# Varying an antibody Fv against ribosomal protein bS6

The binder covers a stretch of β-strands, with adjoining loops and part of a helix, on small ribosomal subunit protein bS6 from Chloroflexota. This surface mixes exposed hydrophobic side chains with arginines and glutamates. All structures and binding effects here are computed, not measured.

Target: MNGANERQYELVYILRPQLDEAGINSFDARLCEAITAQGGHDIATELWGKRTLAYPINRQYEGYYILHRFQMPPTGTEEVERLLRYSEDVMRFLLMRRDE

Starting Fv: VH: QVQLVQSGAEVKKPGSSVKVSCKASGYSFSLSYIHWVRQAPGQGLEWMGIINDLLVLLYYNQRFKGRVTITADESTSTAYMELSSLRSEDTAVYYCARQEVFYPWDVYWGQGTLVTVSS VL: DIVMTQTPLSLSVTPGQPASISCRSSQSLLNIFGKNNLHWYLQKPGQSPQLLIYKASNRASGVPDRFSGSGSGTDFTLKISRVEAEDVGVYYCMQSRQEPYTFGQGTKLEIK

This is the structural model for those sequences.
Amino acid sequence: MNGANERQYELVYILRPQLDEAGINSFDARLCEAITAQGGHDIATELWGKRTLAYPINRQYEGYYILHRFQMPPTGTEEVERLLRYSEDVMRFLLMRRDE
Amino acid sequence: QVQLVQSGAEVKKPGSSVKVSCKASGYSFSLSYIHWVRQAPGQGLEWMGIINDLLVLLYYNQRFKGRVTITADESTSTAYMELSSLRSEDTAVYYCARQEVFYPWDVYWGQGTLVTVSS
Amino acid sequence: DIVMTQTPLSLSVTPGQPASISCRSSQSLLNIFGKNNLHWYLQKPGQSPQLLIYKASNRASGVPDRFSGSGSGTDFTLKISRVEAEDVGVYYCMQSRQEPYTFGQGTKLEIK
């Protein structure tokens, strides 16, 4: 019964390159807490790191890439997207559902 | 079934350009990093660059001094690598490789394209 | 650029015997989450390269368990516990810690 309503999500987000390690870790921890608060779990993280952008975003030519895979009820996506959309540190994000 | 199929072998004169295509099937093109790697005869692998348009990722190895252009066309699931001002040293097999964005161990290589630069 | 140095450059092994290949990077390949951005590829004769090991120690899908990777930071090792005839080819280490990505020179494995 647990997780019957859950979906697999894939998230990439790009942080401003001026953040230091502490700032990156603090934001990512806050994001993972928000995912968990929405019923998310099994959060897998891939750090792509600081990478060159194909075109500038907000006058930045680099960005810090963090990728997550997790399971969560679809009702949680609005709050997770809201956190990402309204953060001044997030230059871009993409949240996708990986259905089978 | 994931597949990457590259364009056929080419013979080029010094100073010209070559454009190699890499057509992908069996996976989401937008969720793939496409790498370009070359291998001169009898030599090792040399990384040329990477693209993913959706994630705003594009990098050219500066060793090629602005001679390389990498593009992608999501509508046809095809990536391209163009190398200009060809020299005899550019004779090599050129590979594309697809790496899944969220599952980085999911990597597939094209069959390679031989480009021969001769007078 | 991060320089990747492989040793040995050539290795001749009797079938059934172990083999070991070293890769050293000019800079640490650890990222801020403690993962090593070091990968191993095999290029069999006449074929495209194929991924064997990712992030220093994780076997790629379909890779036999006789292949293992270890190491951290700047020093890495690929081991084959029992070499088989199908293992012939050239082995490359590759770093993805920073652009441009770079490969080692390659280690050619042959059967005696």
């Amino acid at each position: 019964m647990n997780g019957a309503n859950e979906r697999q999500y894939e998230l990439v987000y790009i942080l401003r390159p001026q953040l230091d390690e502490a700032g990156i870790n603090s934001f990512d921890a806050r994001l993972c807490e928000a995912i968990t608060a929405q019923g998310g779990h099994d959060i897998a993280t891939e750090l792509w790191g600081k990478r060159t952008l194909a075109y500038p975003i907000n006058r930045q030519y680099e960005g810090y890439y963090i990728l997550h895979r997790f399971q969560m009820p679809p009702t949680g996506t609005e709050e997770v997207e809201r956190l990402l959309r309204y953060s001044e540190d997030v230059m871009r994000f993409l949240l996708m559902r990986r259905d089978e | 079934q994931v597949q990457l199929v590259q364009s056929g072998a080419e013979v080029k004169k010094p100073g010209s350009s070559v454009k190699v295509s890499c057509k992908a099937s069996g996976y989401s093109f937008s969720l793939s990093y496409i790498h370009w790697v070359r291998q001169a005869p009898g030599q090792g692998l040399e990384w040329m660059g990477i693209i993913n348009d959706l994630l705003v990722l594009l990098y050219y190895n500066q060793r090629f001094k602005g001679r390389v252009t990498i593009t992608a066309d999501e509508s046809t699931s095809t990536a391209y690598m163009e190398l200009s001002s060809l020299r005899s040293e550019d004779t090599a097999v050129y590979y594309c490789a697809r790496q899944e964005v969220f599952y980085p161990w999911d990597v597939y290589w094209g069959q390679g394209t031989l480009v021969t630069v001769s007078s | 650029d991060i320089v990747m140095t492989q040793t040995p450059l050539s290795l001749s092994v009797t079938p059934g015997q172990p083999a070991s290949i070293s890769c050293r990077s000019s800079q640490s390949l650890l990222n801020i989450f403690g993962k090593n951005n070091l990968h191993w590829y095999l290029q069999k004769p006449g074929q495209s390269p194929q991924l064997l090991i990712y992030k220093a120690s994780n076997r790629a899908s379909g890779v036999p368990d006789r292949f293992s990777g270890s190491g951290s930071g700047t020093d890495f090792t690929l081991k084959i516990s029992r070499v088989e005839a199908e293992d012939v080819g050239v082995y490359y280490c590759m770093q993805s810690r920073q652009e441009p990505y770079t490969f080692g020179q390659g280690t050619k494995l042959e059967i005696k």

Numbering runs sequentially along each chain, without an antibody scheme. Each design is built on and compared with the reference, the best so far, initially the starting Fv.

## Design 1

With heavy-chain Tyr103Asn, predicted affinity falls sharply. The CDR-H3 tyrosine lies against target Arg69 and Arg98, whereas the mutant cannot be placed reliably. A short amide probably cannot replace the broad face that a ring offers to arginines.

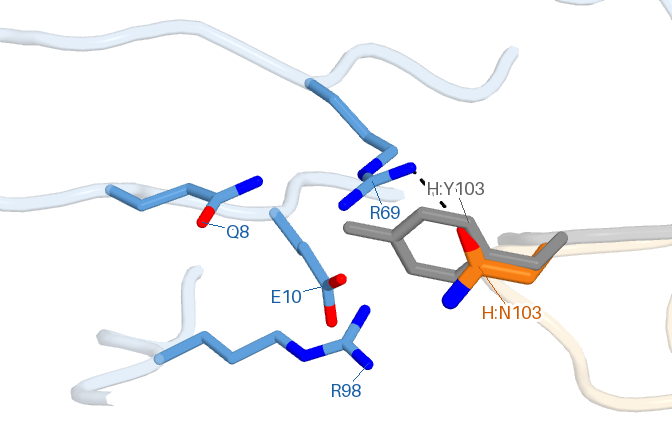
Heavy-chain Tyr103Asn, old side chain gray and new orange, with target Glu10, Arg69 and Arg98 in blue. Throughout, dashed lines are the polar contacts of just the one model drawn; only those that persist from model to model count as bonds in the text.

## Design 2

When heavy-chain Leu31Phe, Tyr59Val and Pro104Leu are modeled with light-chain Tyr101Ala, the complex is strongly destabilized. The original heavy-chain residues touch target Met96, Thr52 and Glu46, respectively. The light-chain tyrosine meets target Trp48 and hydrogen-bonds to Arg51. No dependable pose emerges, and no single mutation can be blamed.

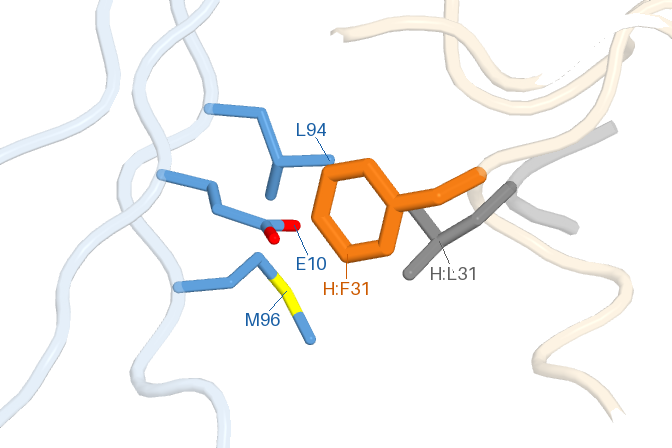
Heavy-chain Leu31Phe with target Glu10, Leu94 and Met96.

## Design 3

Grafting heavy-chain Leu54Tyr, Val101Ile and Tyr103Met plus light-chain Glu99Asp onto the reference greatly loosens its predicted grip. Beforehand, the leucine contacts target Leu94, the valine grazes Leu67, the tyrosine meets Arg69 and Arg98, and the glutamate hydrogen-bonds to Thr52. The new contacts are uncertain, though losing the heavy-chain Tyr103 ring may again contribute.

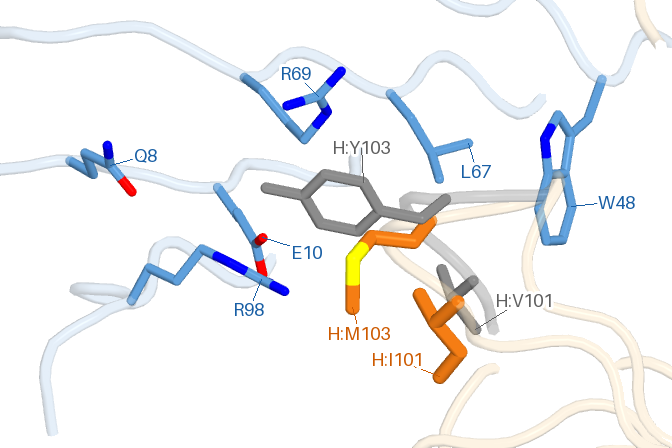
Heavy-chain Tyr103Met and Val101Ile with target Leu67, Arg69 and Arg98.

## Design 4

I'd call heavy-chain Val56Phe with light-chain Asn31Gly, Glu99Leu and Tyr101Val a heavy loss for predicted binding. The CDR-H2 valine nestles against target Ala54, Tyr55 and Ile57, bonding backbone to backbone with Ala54. The original light-chain residues reach target Leu47, Thr52, Trp48 and Arg51. Phenylalanine might crowd the target loop, but the mutant's pose is unresolved and the effects are inseparable.

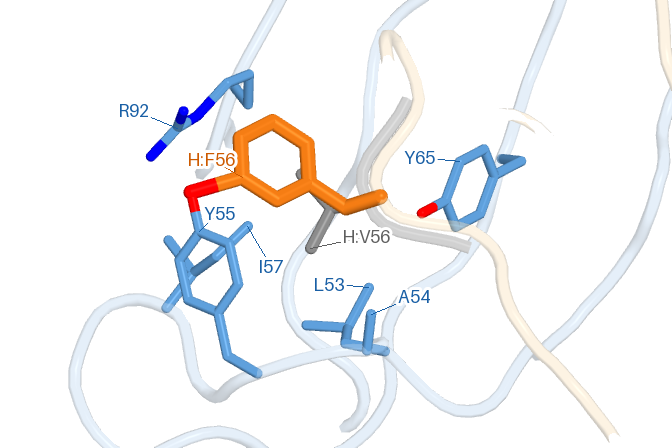
Heavy-chain Val56Phe with target Ala54, Tyr55 and Ile57.

## Design 5

Once light-chain Tyr101Trp is in the sequence, expected affinity is far lower. The CDR-L3 tyrosine rests against target Trp48 and Arg51, hydrogen-bonding to the latter. Tryptophan yields no trustworthy placement, perhaps because it is bulkier and lacks the hydroxyl.

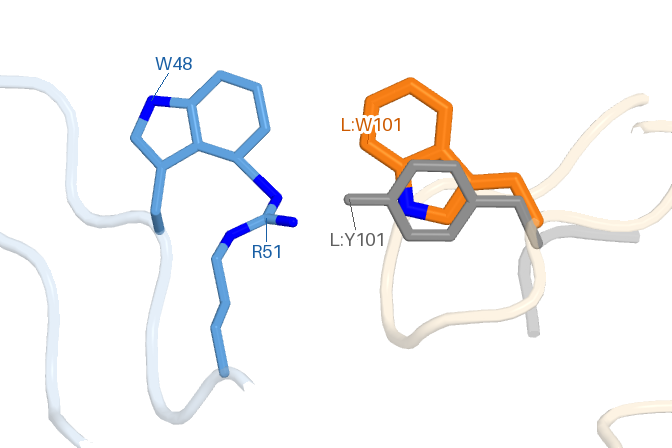
Light-chain Tyr101Trp with target Trp48 and Arg51.

## Design 6

With light-chain Glu99Arg, computed affinity drops steeply. The CDR-L3 glutamate hydrogen-bonds to target Thr52, while the arginine's contacts cannot be established. A positive charge near target Arg51 is a plausible source of repulsion.

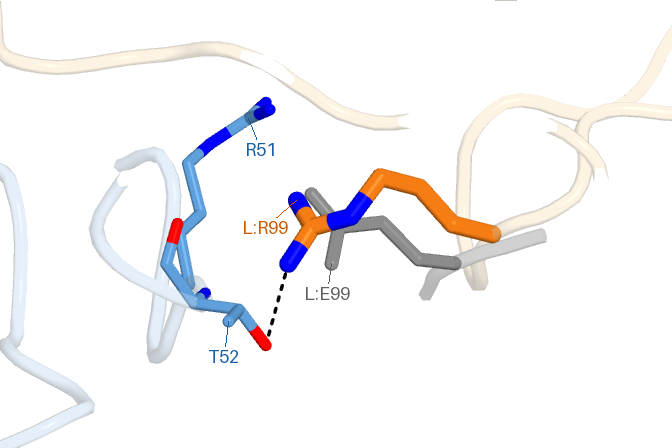
Light-chain Glu99Arg with target Arg51 and Thr52.

## Design 7

Modeling heavy-chain Leu55Met destabilizes the complex. The CDR-H2 leucine covers target Val12, and its backbone hydrogen-bonds to Tyr65. The mutant has no well-defined pose; flexible methionine may fill this spot less snugly than branched leucine.

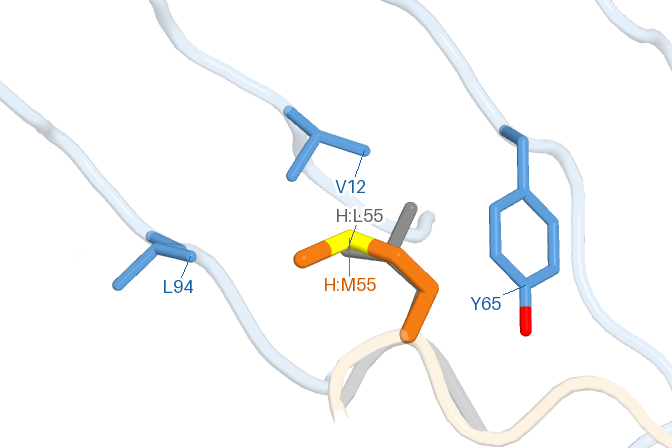
Heavy-chain Leu55Met with target Val12, Tyr65 and Leu94.

## Design 8

Adding light-chain Ala60Val improves the predicted grip, and this design replaces the starting Fv as the reference. Neither residue at this CDR-L2 position keeps contact with the target, so contacts do not explain the gain.

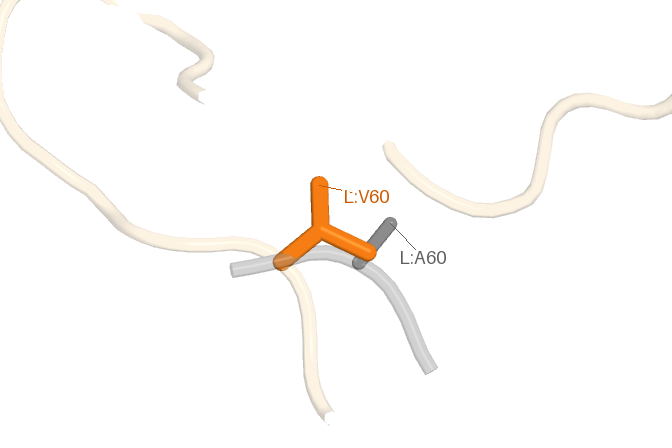
Light-chain Ala60Val, with no target residue close enough to draw.

## Design 9

I'd call heavy-chain Val56Ile neutral for predicted binding, and it is not kept. Both residues touch target Ala54 and Tyr55 and make the backbone bond to Ala54. Isoleucine trades target Leu53 for Ile57, while light-chain Tyr101 gains a hydrogen bond to target Arg51. The loop seems to accept either β-branched side chain.

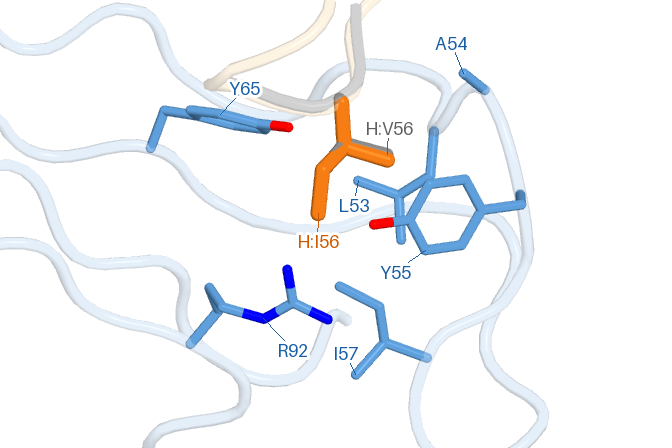
Heavy-chain Val56Ile with target Leu53, Ala54, Tyr55 and Ile57.

## Design 10

Once light-chain Ile32Arg is in place, predicted affinity is much lower. The CDR-L1 isoleucine leans on Glu21 and Ile24 of the target helix. Arginine could in principle pair with that glutamate, but no convincing pose appears, suggesting that nonpolar packing matters more.

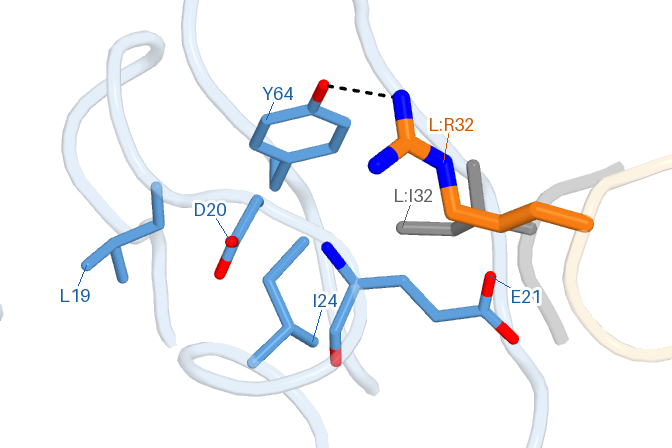
Light-chain Ile32Arg with target Asp20, Glu21 and Ile24.

## Design 11

With heavy-chain Phe102Ile, modeled affinity plunges. The CDR-H3 phenylalanine spans target Glu10, Leu11, Val12, Leu67 and Met96, and its backbone hydrogen-bonds to Arg69. The mutant's placement is uncertain, but isoleucine probably cannot cover these strands as a flat ring does.

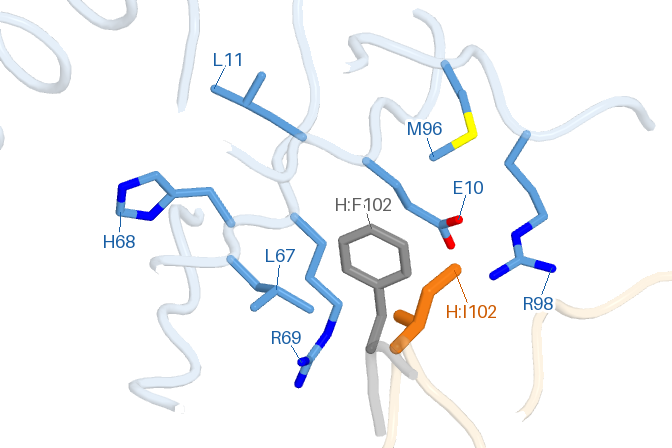
Heavy-chain Phe102Ile laid onto the earlier design's pose, with target Glu10, Leu67 and Met96.

## Design 12

When heavy-chain Leu55Arg is modeled, the complex is severely destabilized. Leucine's contacts with target Val12 and Tyr65 give way to an unresolved interface. Burying a charge there would be costly, and the methionine result suggests that shape matters too.

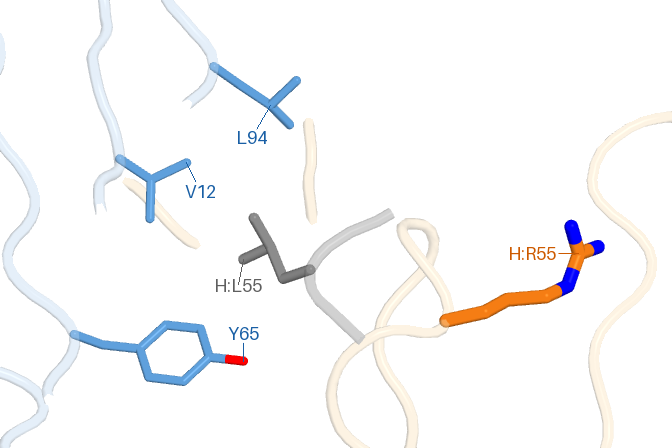
Heavy-chain Leu55Arg laid onto the earlier design's pose, with target Val12, Tyr65 and Leu94.

## Design 13

Grafting heavy-chain Tyr33Phe and Leu57Ile with light-chain Phe33Asn and Glu99Met onto the reference greatly tightens its predicted grip. All four enter the new reference.

Heavy-chain Phe33 keeps the CDR-H1 contact with target Trp48, and heavy-chain Ile57 reaches Trp48 as well as the leucine's partner, Tyr65. Light-chain Asn33 retains target Leu47 but loses Ile66. Light-chain Met99 exchanges the hydrogen bond to target Thr52 for packing against Arg51, which light-chain Tyr101 gives up. Better nonpolar fit may underlie the gain, but this design alone cannot assign credit.

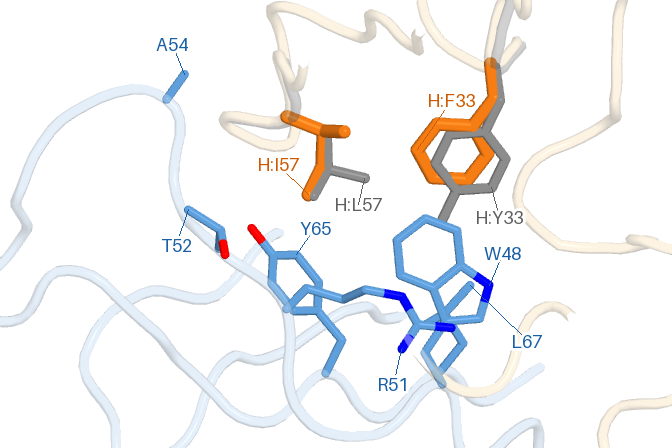
Heavy-chain Leu57Ile and Tyr33Phe with target Trp48, Arg51 and Tyr65.

## Design 14

I'd call light-chain Asn33Ser a draw for predicted binding, so the reference stands. Both small polar residues touch target Leu47, apparently to similar effect. Heavy-chain Pro104 loses contact with target Glu46 without an evident net cost.

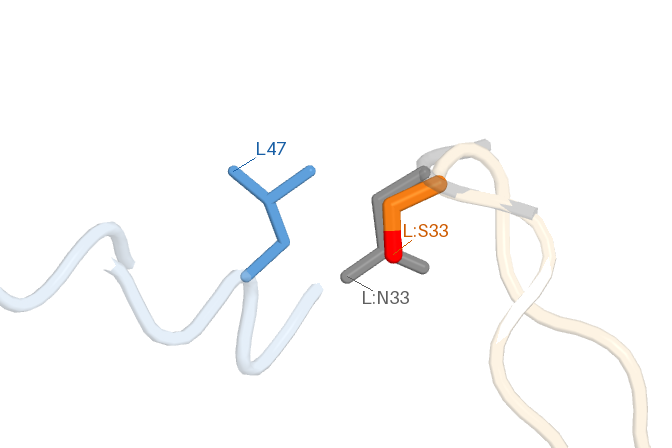
Light-chain Asn33Ser with target Leu47.

## Design 15

Once light-chain Asn33Phe is in the sequence, expected affinity is higher, and this becomes the reference. Where asparagine meets only target Leu47, the restored ring also reaches Ile24, Thr45 and Ile66. Light-chain Asn31 now packs against target Leu47 instead of hydrogen-bonding to its backbone. This largely hydrophobic patch appears to prefer a ring, so Design 13 probably gains despite removing it.

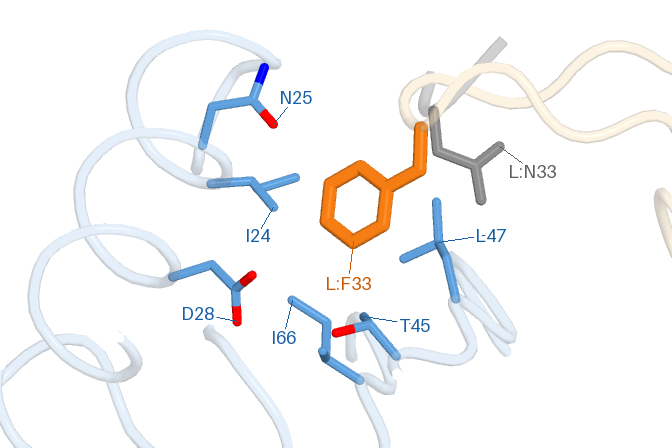
Light-chain Asn33Phe with target Ile24, Thr45, Leu47 and Ile66.

## Design 16

With heavy-chain Phe33Ile, predicted affinity falls. Both side chains contact target Trp48, but a flat ring may match the indole better than a branched chain does.

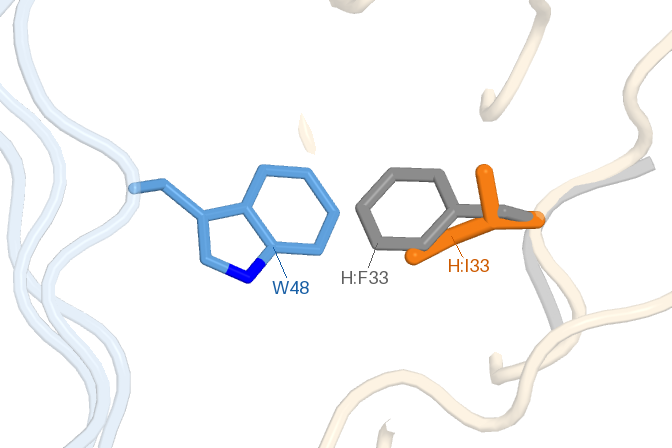
Heavy-chain Phe33Ile with target Trp48.

## Design 17

Modeling heavy-chain Ile50Leu gives a less stable complex. The CDR-H2 isoleucine only brushes target Trp48, and leucine makes no lasting target contact. The backbone of light-chain Ser96 also loses its hydrogen bond to target Arg51, suggesting that the isoleucine helps position neighboring loops.

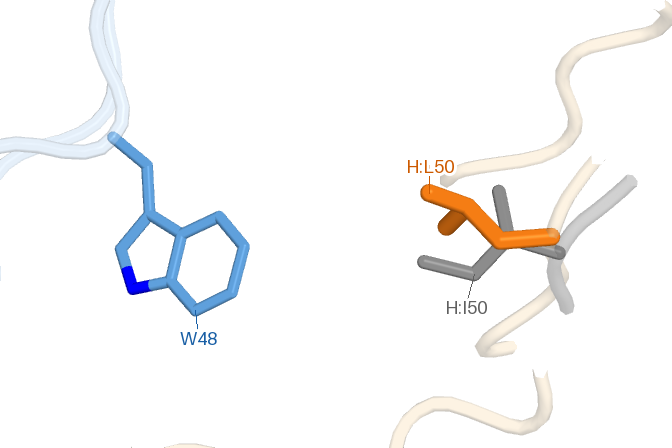
Heavy-chain Ile50Leu with target Trp48.

## Design 18

Putting heavy-chain Phe33Tyr into the reference greatly loosens its predicted grip. Both rings sit against target Trp48, so the contacts leave the loss unexplained; the hydroxyl may be buried without a partner. This reversal isolates one mutation from Design 13 and supports a substantial role for heavy-chain Phe33.

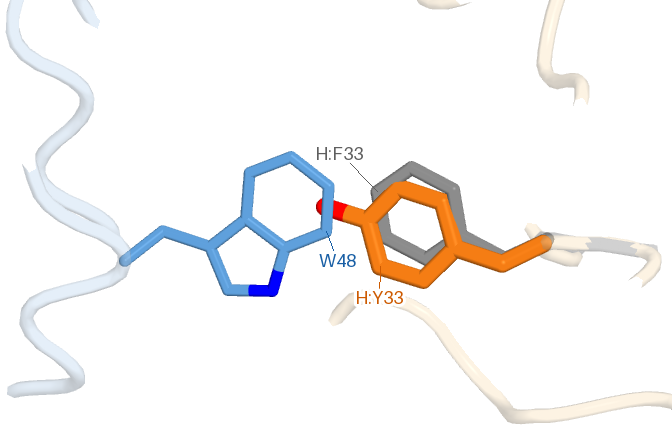
Heavy-chain Phe33Tyr with target Trp48.

## The resulting Fv

Design 15 is the best overall, with a confidently modeled interface and far better predicted binding than the start. It carries heavy-chain Tyr33Phe and Leu57Ile and light-chain Ala60Val and Glu99Met.

Final Fv: VH: QVQLVQSGAEVKKPGSSVKVSCKASGYSFSLSFIHWVRQAPGQGLEWMGIINDLLVILYYNQRFKGRVTITADESTSTAYMELSSLRSEDTAVYYCARQEVFYPWDVYWGQGTLVTVSS VL: DIVMTQTPLSLSVTPGQPASISCRSSQSLLNIFGKNNLHWYLQKPGQSPQLLIYKASNRVSGVPDRFSGSGSGTDFTLKISRVEAEDVGVYYCMQSRQMPYTFGQGTKLEIK

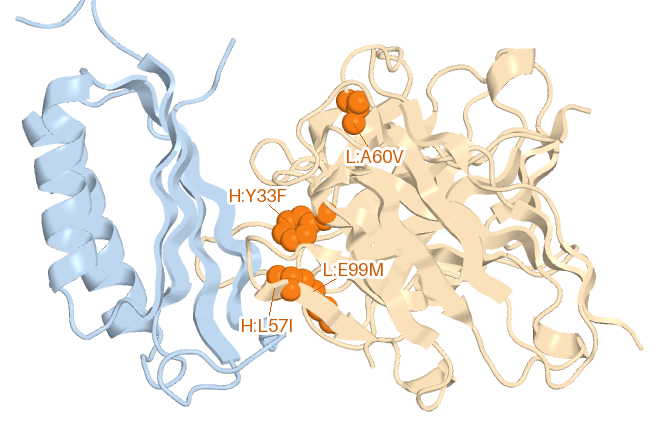
The final complex, target pale blue and binder pale orange, with side chains that differ from the start as orange spheres.

## What this target wants

On the heavy chain, the predictions favor aromatic rings: Phe102 across the target's strands, Tyr103 against its arginines, and Phe33 on target Trp48. Branched aliphatic residues suit CDR-H2, with isoleucine at 50, leucine at 55, and valine or isoleucine at 56.

On the light chain, they favor hydrophobic Ile32 and Phe33 around target Ile24 and Leu47, tyrosine at 101 and, for unclear reasons, Val60. Light-chain Met99 and heavy-chain Ile57 both end up against target Arg51, though neither is tested alone. Two salt bridges persist unprobed, heavy-chain Glu100 to target Arg98 and light-chain Lys55 to target Glu46.

The predictions argue against arginine at heavy-chain 55 or light-chain 32 and 99, and against removing interface rings. Even similar rings can be costly, as with tryptophan at light-chain 101 or tyrosine at heavy-chain 33.